Fitting a helical minibinder to proteasome assembly chaperone 4

A tryptophan, set among phenylalanines and leucines on a surface made largely of strands, marked the binding site on proteasome assembly chaperone 4 from Glomeromycetes. The starting binder had 63 residues and met this surface with two helices. All structures and binding effects described here were computed, not measured.

Target sequence: MPSEPTTPLCKVYNSTHLFINQKVLFQITTFEDSAFIWVGVAENEVLGNLAVAMPPISSRNNNNNIKASATTILTKDLTETSKQFGQKLATKFKKQFFVSFNLPSNADQMMFSFAEKKVISMINEIWIP

Starting binder: SKEEEIEILKMVIKQLEIFLKVFEKYQNGEMRNVYKNQIKSLKEVLKDLKKKLKEVEKELKSS

Predicted complex (target, then binder):
Amino acid sequence: MPSEPTTPLCKVYNSTHLFINQKVLFQITTFEDSAFIWVGVAENEVLGNLAVAMPPISSRNNNNNIKASATTILTKDLTETSKQFGQKLATKFKKQFFVSFNLPSNADQMMFSFAEKKVISMINEIWIP
Amino acid sequence: SKEEEIEILKMVIKQLEIFLKVFEKYQNGEMRNVYKNQIKSLKEVLKDLKKKLKEVEKELKSS
Repeated sequence: MPSEPTTPLCKVYNSTHLFINQKVLFQITTFEDSAFIWVGVAENEVLGNLAVAMPPISSRNNNNNIKASATTILTKDLTETSKQFGQKLATKFKKQFFVSFNLPSNADQMMFSFAEKKVISMINEIWIP
Repeated sequence: SKEEEIEILKMVIKQLEIFLKVFEKYQNGEMRNVYKNQIKSLKEVLKDLKKKLKEVEKELKSS
């Protein structure tokens, strides 16, 4: 029996976490072999950066030597954090990731690290490796 | 190569159209301001990507 062709099954996970005095919003939308990761801040919930990372080509003999590729689709600043994190996720979880980090222009490495750790924690709760 | 770029662009466009459909179904609940902004931004991105795809396809044909 054919399944419905219009929209594949997906699940959406939202959370909010406080970094110092900033509410950081997290949204993960998962499909069987892919996910969309959006991170933003309350009161300025924009999508200004987007990157895609592809899972590495699977081979049991070469799996450890192949890392995911990633490319920037949209950026409103010169940061590469969405692309770099997407590549890390796709390599680790062997899935396709769309990553969109939209932190304030004054965000530092601690804020990015906080956001990355929360995303990984959410993914681990969703998909047990 | 331009052929690989075209295939990547087509895949990205198809996936973003799926995301757009998903977000439109979720925009009436919690965090609707987030979904509304995401929908708006994704529509603009899709428009730009479709234009870029046409340009790359034209360049491949010309080379």

Each variant was made from the running best, initially the starting binder, and compared with it. Mutations always refer to the binder.

The first variant combined L16A, V34A and Y35L and was predicted to bind far worse. Leu16, in helix 1, had rested on target Phe98, while in helix 2 Val34 had met target Trp38 and Glu45, and Tyr35 target Gln27. All three side chains became smaller, but no reliable bound structure emerged to show which change mattered.

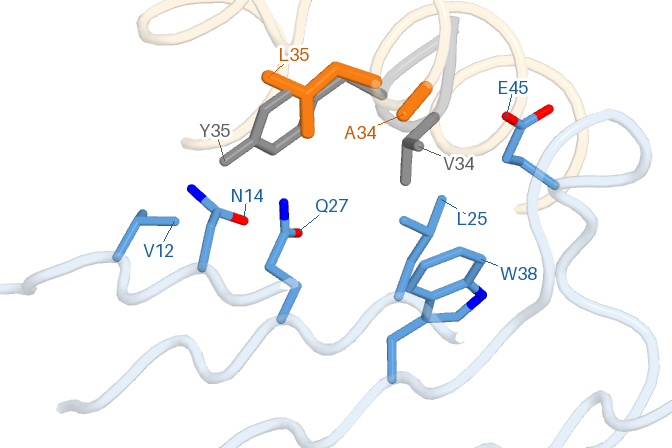
V34A and Y35L near target Gln27, Trp38 and Glu45, with old side chains in gray, new ones in orange and target residues in blue. Here and below, any dashes link polar atoms that lie close in one sampled model; the text follows the consensus of the predictions, so the two can differ.

Pairing Y35L with L49F also had a strongly negative predicted effect. Leu49, in helix 2, had touched target Ile73. The variant could not be placed with confidence, and although Y35L was common to both attempts, it was never tested alone.

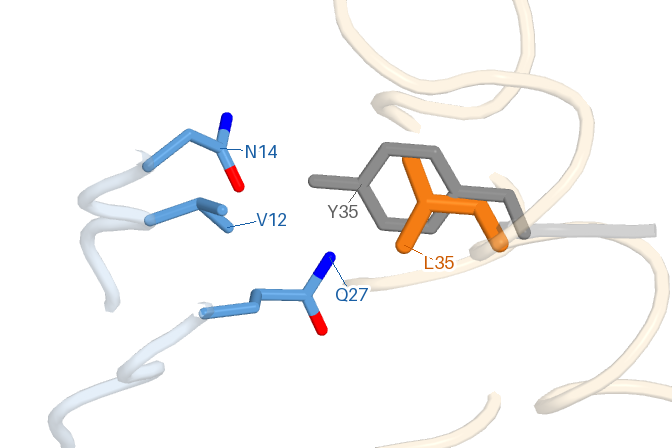
Y35L beside target Val12, Asn14 and Gln27.

With L16P, F23H and L42I, predicted binding was far worse. Pro16 still reached target Phe98, and Ile42 picked up target Phe36 and Leu47. In helix 1, His23 gave up the phenylalanine's contact with Phe36, touching target Val12 and hydrogen-bonding to target Thr29 instead. Lost aromatic packing and a proline's strain on the helix were both plausible causes.

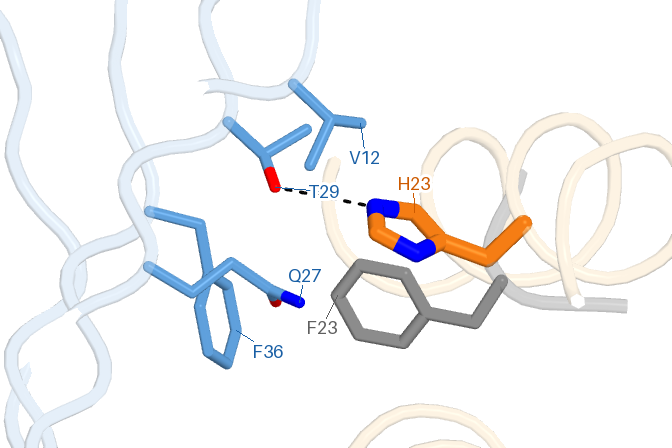
F23H among target Val12, Gln27, Thr29 and Phe36.

The single mutation I8F was predicted to bind better. Ile8, early in helix 1, had made no lasting contact, whereas phenylalanine lay against target Val52 and Thr71. The larger ring probably covered nonpolar surface beyond isoleucine's reach. Binder Tyr35 also gained a hydrogen bond to target Asn14. This variant became the running best.

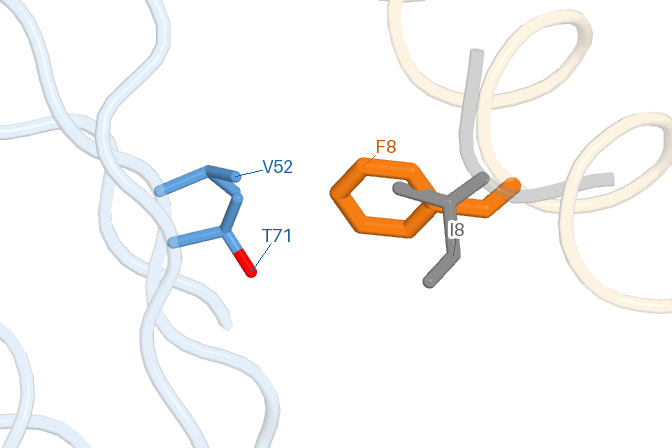
I8F with target Val52 and Thr71.

For F19S with S41Y, the predicted effect was negative. Phe19, in helix 1, had nestled among target Phe31, Phe36 and Phe98, and serine only grazed the first two. In helix 2, Tyr41 touched target Val46 and Leu47 but lost the serine's hydrogen bond to the Leu47 backbone. Emptying the aromatic cluster seemed the likelier cost, though the mutations were not separated.

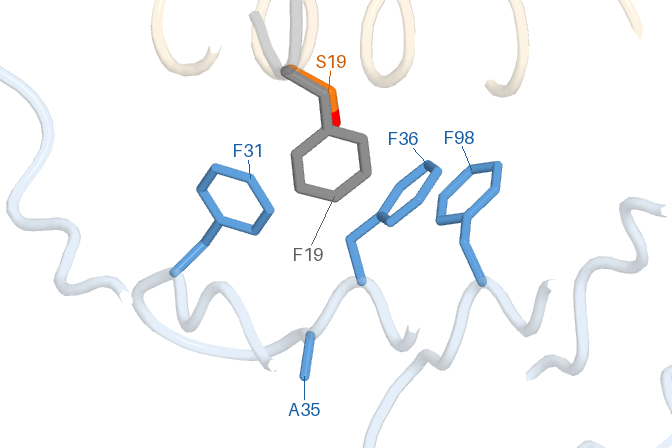
F19S facing target Phe31, Phe36 and Phe98.

A variant carrying L16E and Y35K was predicted to bind far worse. Leu16 had lain against target Leu50 and Phe98, and Tyr35 against target Asn14 and Gln27. No dependable complex was obtained, but burying a charge in the leucine's greasy surroundings would be expected to be costly.

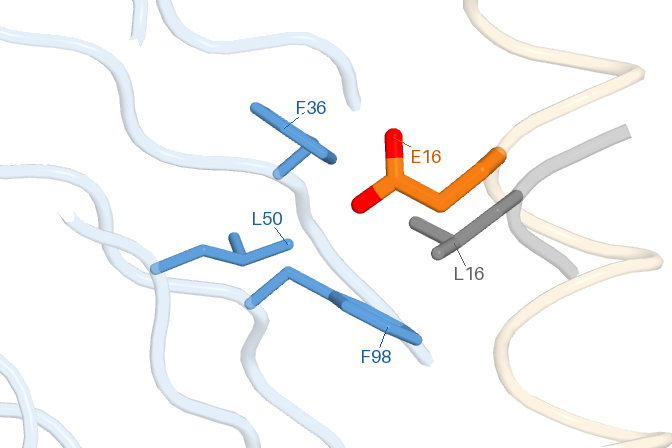
L16E near target Phe36, Leu50 and Phe98.

Together, K14R, Y26R and S41V had a positive predicted effect. Position 14, in helix 1, made no steady contact before or after, and Arg26 touched target Val12 as the tyrosine had. Val41 kept the packing on target Leu47 without the backbone hydrogen bond, suggesting that a small nonpolar group sufficed there. Elsewhere, binder Leu16 gained target Phe36 and binder Phe19 gained target Ser34 and Ala35, while some helix 2 contacts lapsed. No single mutation could be credited, and all three were carried forward.

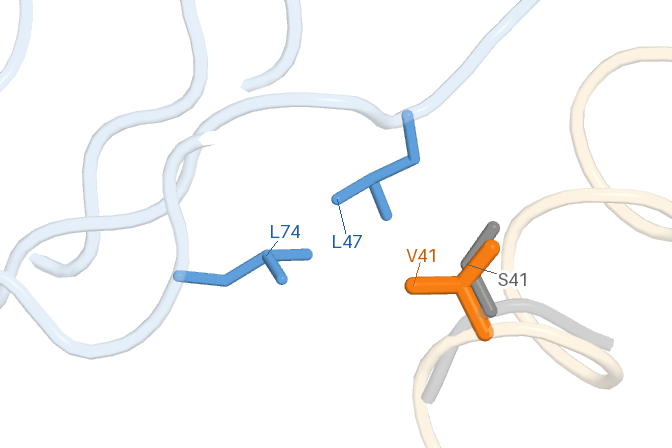
S41V beside target Leu47 and Leu74.

Q15K left predicted binding about the same. Like the glutamine, this helix 1 lysine lay on target Phe98, and it added packing on target Phe31 and hydrogen bonds to target Ser34 and Gln96. Such bonds may only have replaced bonds to water. The mutation was not kept.

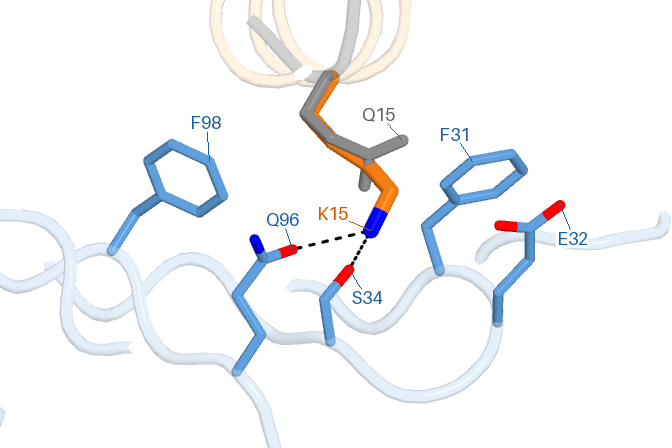
Q15K among target Phe31, Ser34, Gln96 and Phe98.

The helix 2 pair N37A and Q38I was predicted to bind better. Asn37 had hydrogen-bonded to the backbone of target Glu45, whereas alanine simply sat against Glu45 and Val46. Gln38 had hydrogen-bonded to target Gln27 and touched Leu47, but isoleucine lay on target Phe36 and Trp38. Nonpolar packing on these rings apparently outweighed the lost bonds, and alanine may also have steadied the helix. Both mutations entered the running best.

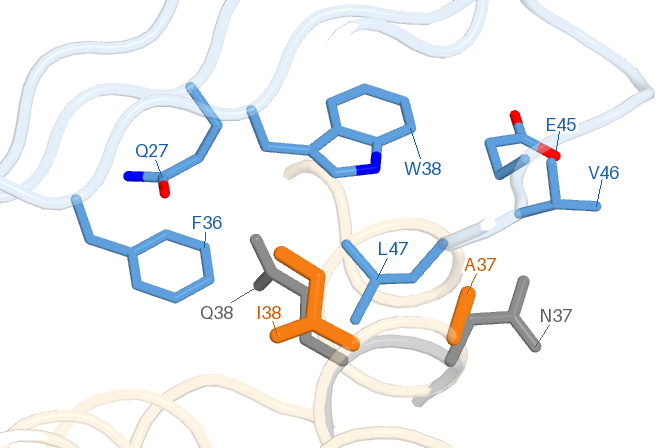
Q38I and N37A with target Gln27, Phe36, Trp38, Glu45 and Val46.

I18G made little predicted difference. Ile18, in helix 1, had leaned on target Phe31, which glycine scarcely reached. That contact was perhaps dispensable because binder Phe19 and Val22 also covered the ring. The running best retained Ile18.

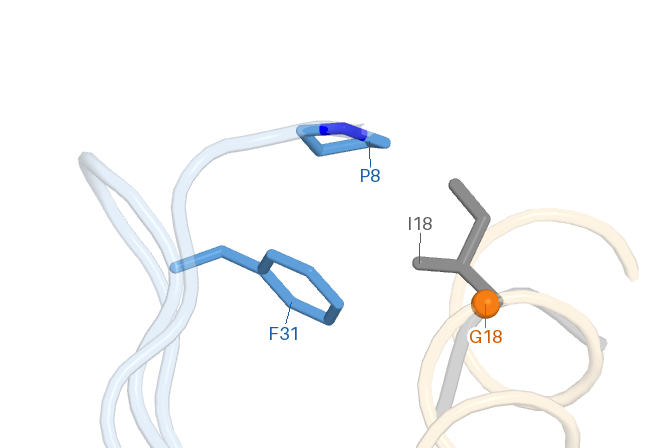
I18G near target Pro8 and Phe31.

The predicted effect of Y35N was likewise neutral. Tyr35 had packed on target Gln27 and hydrogen-bonded to both Gln27 and Asn14. Asparagine preserved the Gln27 bond, while Glu30 in the binder's loop took over the bond to Asn14, possibly compensating for the missing ring. Tyr35 stayed in the running best.

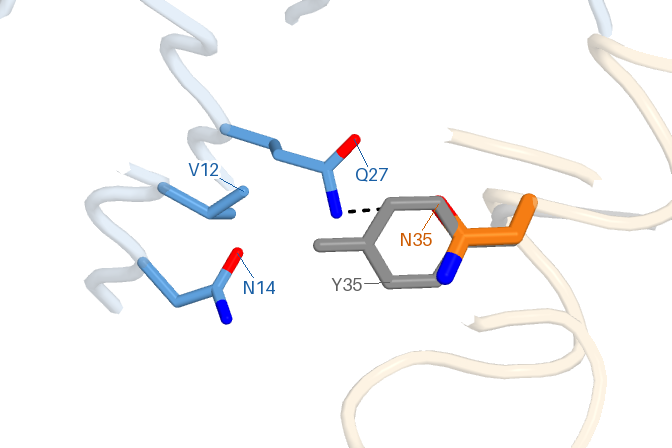
Y35N beside target Asn14 and Gln27.

Combining F8S, Y35S and A37N gave far worse predicted binding. Ser8 lost the ring's contacts with target Val52 and Thr71, and Ser35 hardly reached target Gln27. Asn37 recovered its bond to the backbone of target Glu45 in place of the alanine's packing. The loss was consistent with the earlier gain from Phe8, although all three mutations could have contributed.

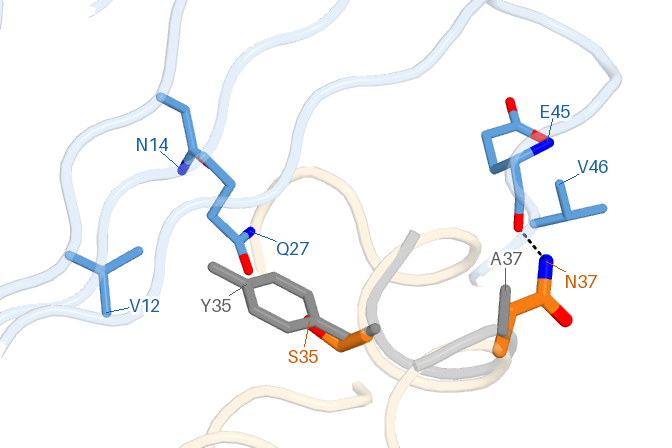
A37N and Y35S with target Asn14, Gln27, Glu45 and Val46.

The variant with I38T and L49I was predicted to bind worse. Thr38 touched target Phe36 and Leu47 but no longer Trp38, while position 49 only brushed target Ile73 with either side chain. The smaller, more polar threonine was therefore the likelier cause.

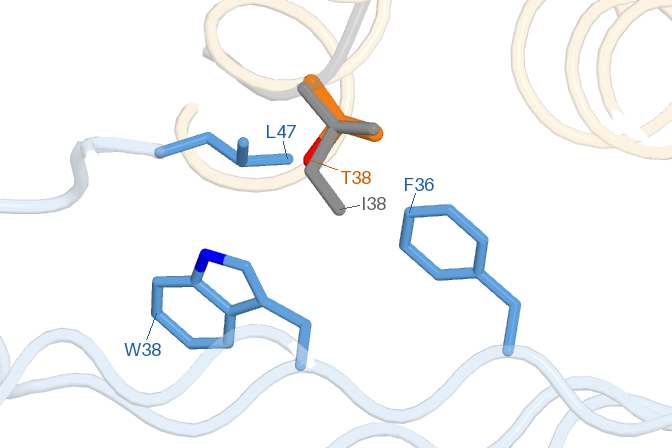
I38T among target Phe36, Trp38 and Leu47.

V22H with Y35N produced no clear change in predicted binding. In helix 1, His22 kept the valine's contact with target Cys10 but lost Phe31. Asn35 again bonded to target Gln27, and binder Glu30 to target Asn14. Since Y35N alone had been neutral, histidine appeared to be tolerated, but neither mutation was retained.

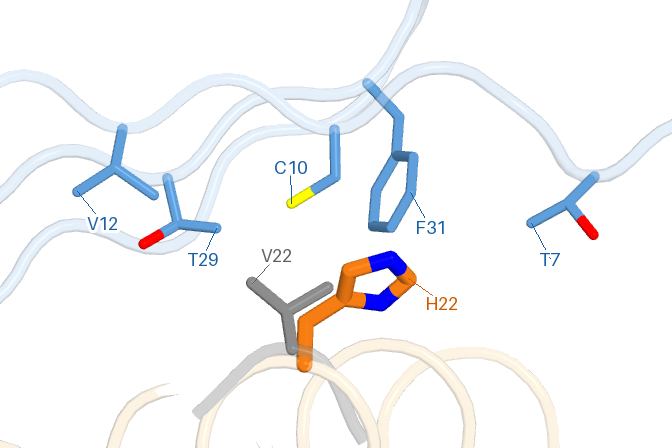
V22H near target Cys10 and Phe31.

For E30K, N33D and Y35W together, the predicted effect was negative. Glu30 had skimmed target Asn14, and lysine made no lasting contact. Asp33, in helix 2, put a negative charge beside target Glu45, where asparagine had packed. Trp35 touched target Val12 and Gln27 but lacked the tyrosine's hydrogen bonds. Either the repulsion or the missing bonds could have explained the decline.

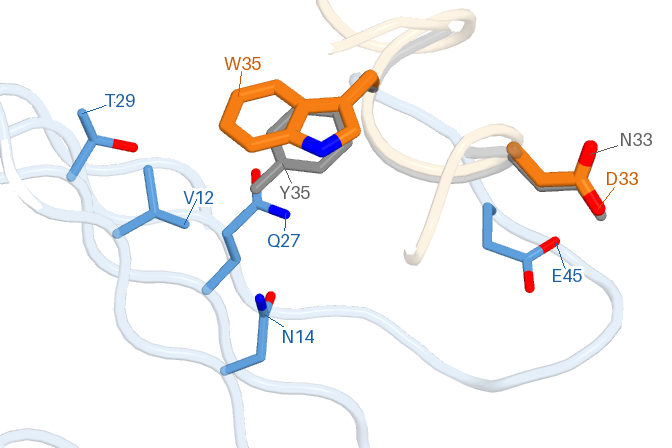
Y35W and N33D with target Val12, Asn14, Gln27 and Glu45.

Introducing L16F and I18M worsened predicted binding. Phe16 kept target Leu50 and Phe98 but exchanged Phe36 for Ile73, and Met18 added target Pro8 to its contact with Phe31. Binder Phe19 lost target Thr29 and Ser34, suggesting that the added bulk had disturbed the seating of helix 1.

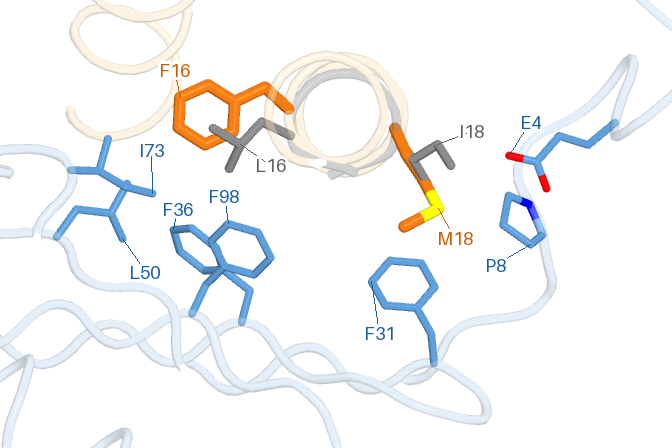
L16F and I18M among target Pro8, Phe31, Phe36, Leu50, Ile73 and Phe98.

V22Y alone was predicted to bind worse. Tyrosine kept target Cys10 and reached target Val12 and Thr29, but left Phe31. Histidine had also left Phe31 without evident cost, so the greater size of tyrosine was the more plausible explanation. Binder Tyr35 also lost its bond to target Asn14.

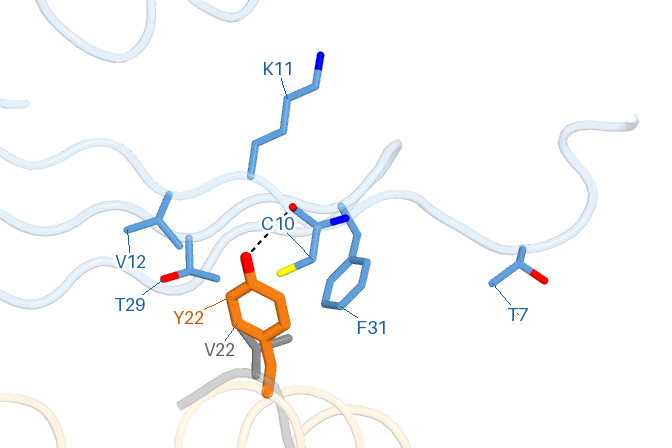
V22Y among target Cys10, Val12, Thr29 and Phe31.

The best design overall carried I8F, K14R, Y26R, N37A, Q38I and S41V. It was predicted to bind far better than the starting binder, with a confidently modelled interface.

Final binder: SKEEEIEFLKMVIRQLEIFLKVFEKRQNGEMRNVYKAIIKVLKEVLKDLKKKLKEVEKELKSS

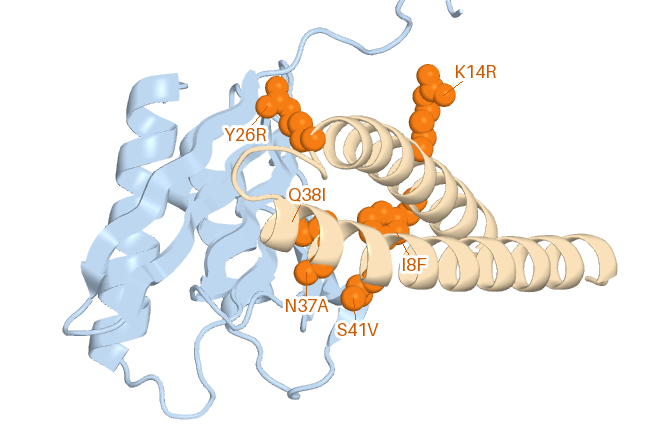
The whole final complex, with the target in pale blue, the binder in pale orange and side chains that differ from the start as orange spheres.

The predictions favored nonpolar side chains sized to the target's surface. On helix 1, this meant phenylalanine at position 8 over target Val52 and Thr71, the only gain traced to one mutation, along with Leu16 and Phe19 against the cluster of target Phe31, Phe36 and Phe98, and Phe23 on Phe36. On helix 2, they favored isoleucine at 38 against target Phe36 and Trp38, with small nonpolar residues at 37 and 41 against the target's Glu45 to Leu47 loop. Position 35 did best with tyrosine or asparagine, both able to hydrogen-bond to target Gln27, while positions 15 and 18 tolerated change. The predictions argued against tyrosine at 22 and, from combined mutations only, against replacing Leu16, putting small polar residues at 8, 19 or 38, and placing an acidic side chain beside target Glu45.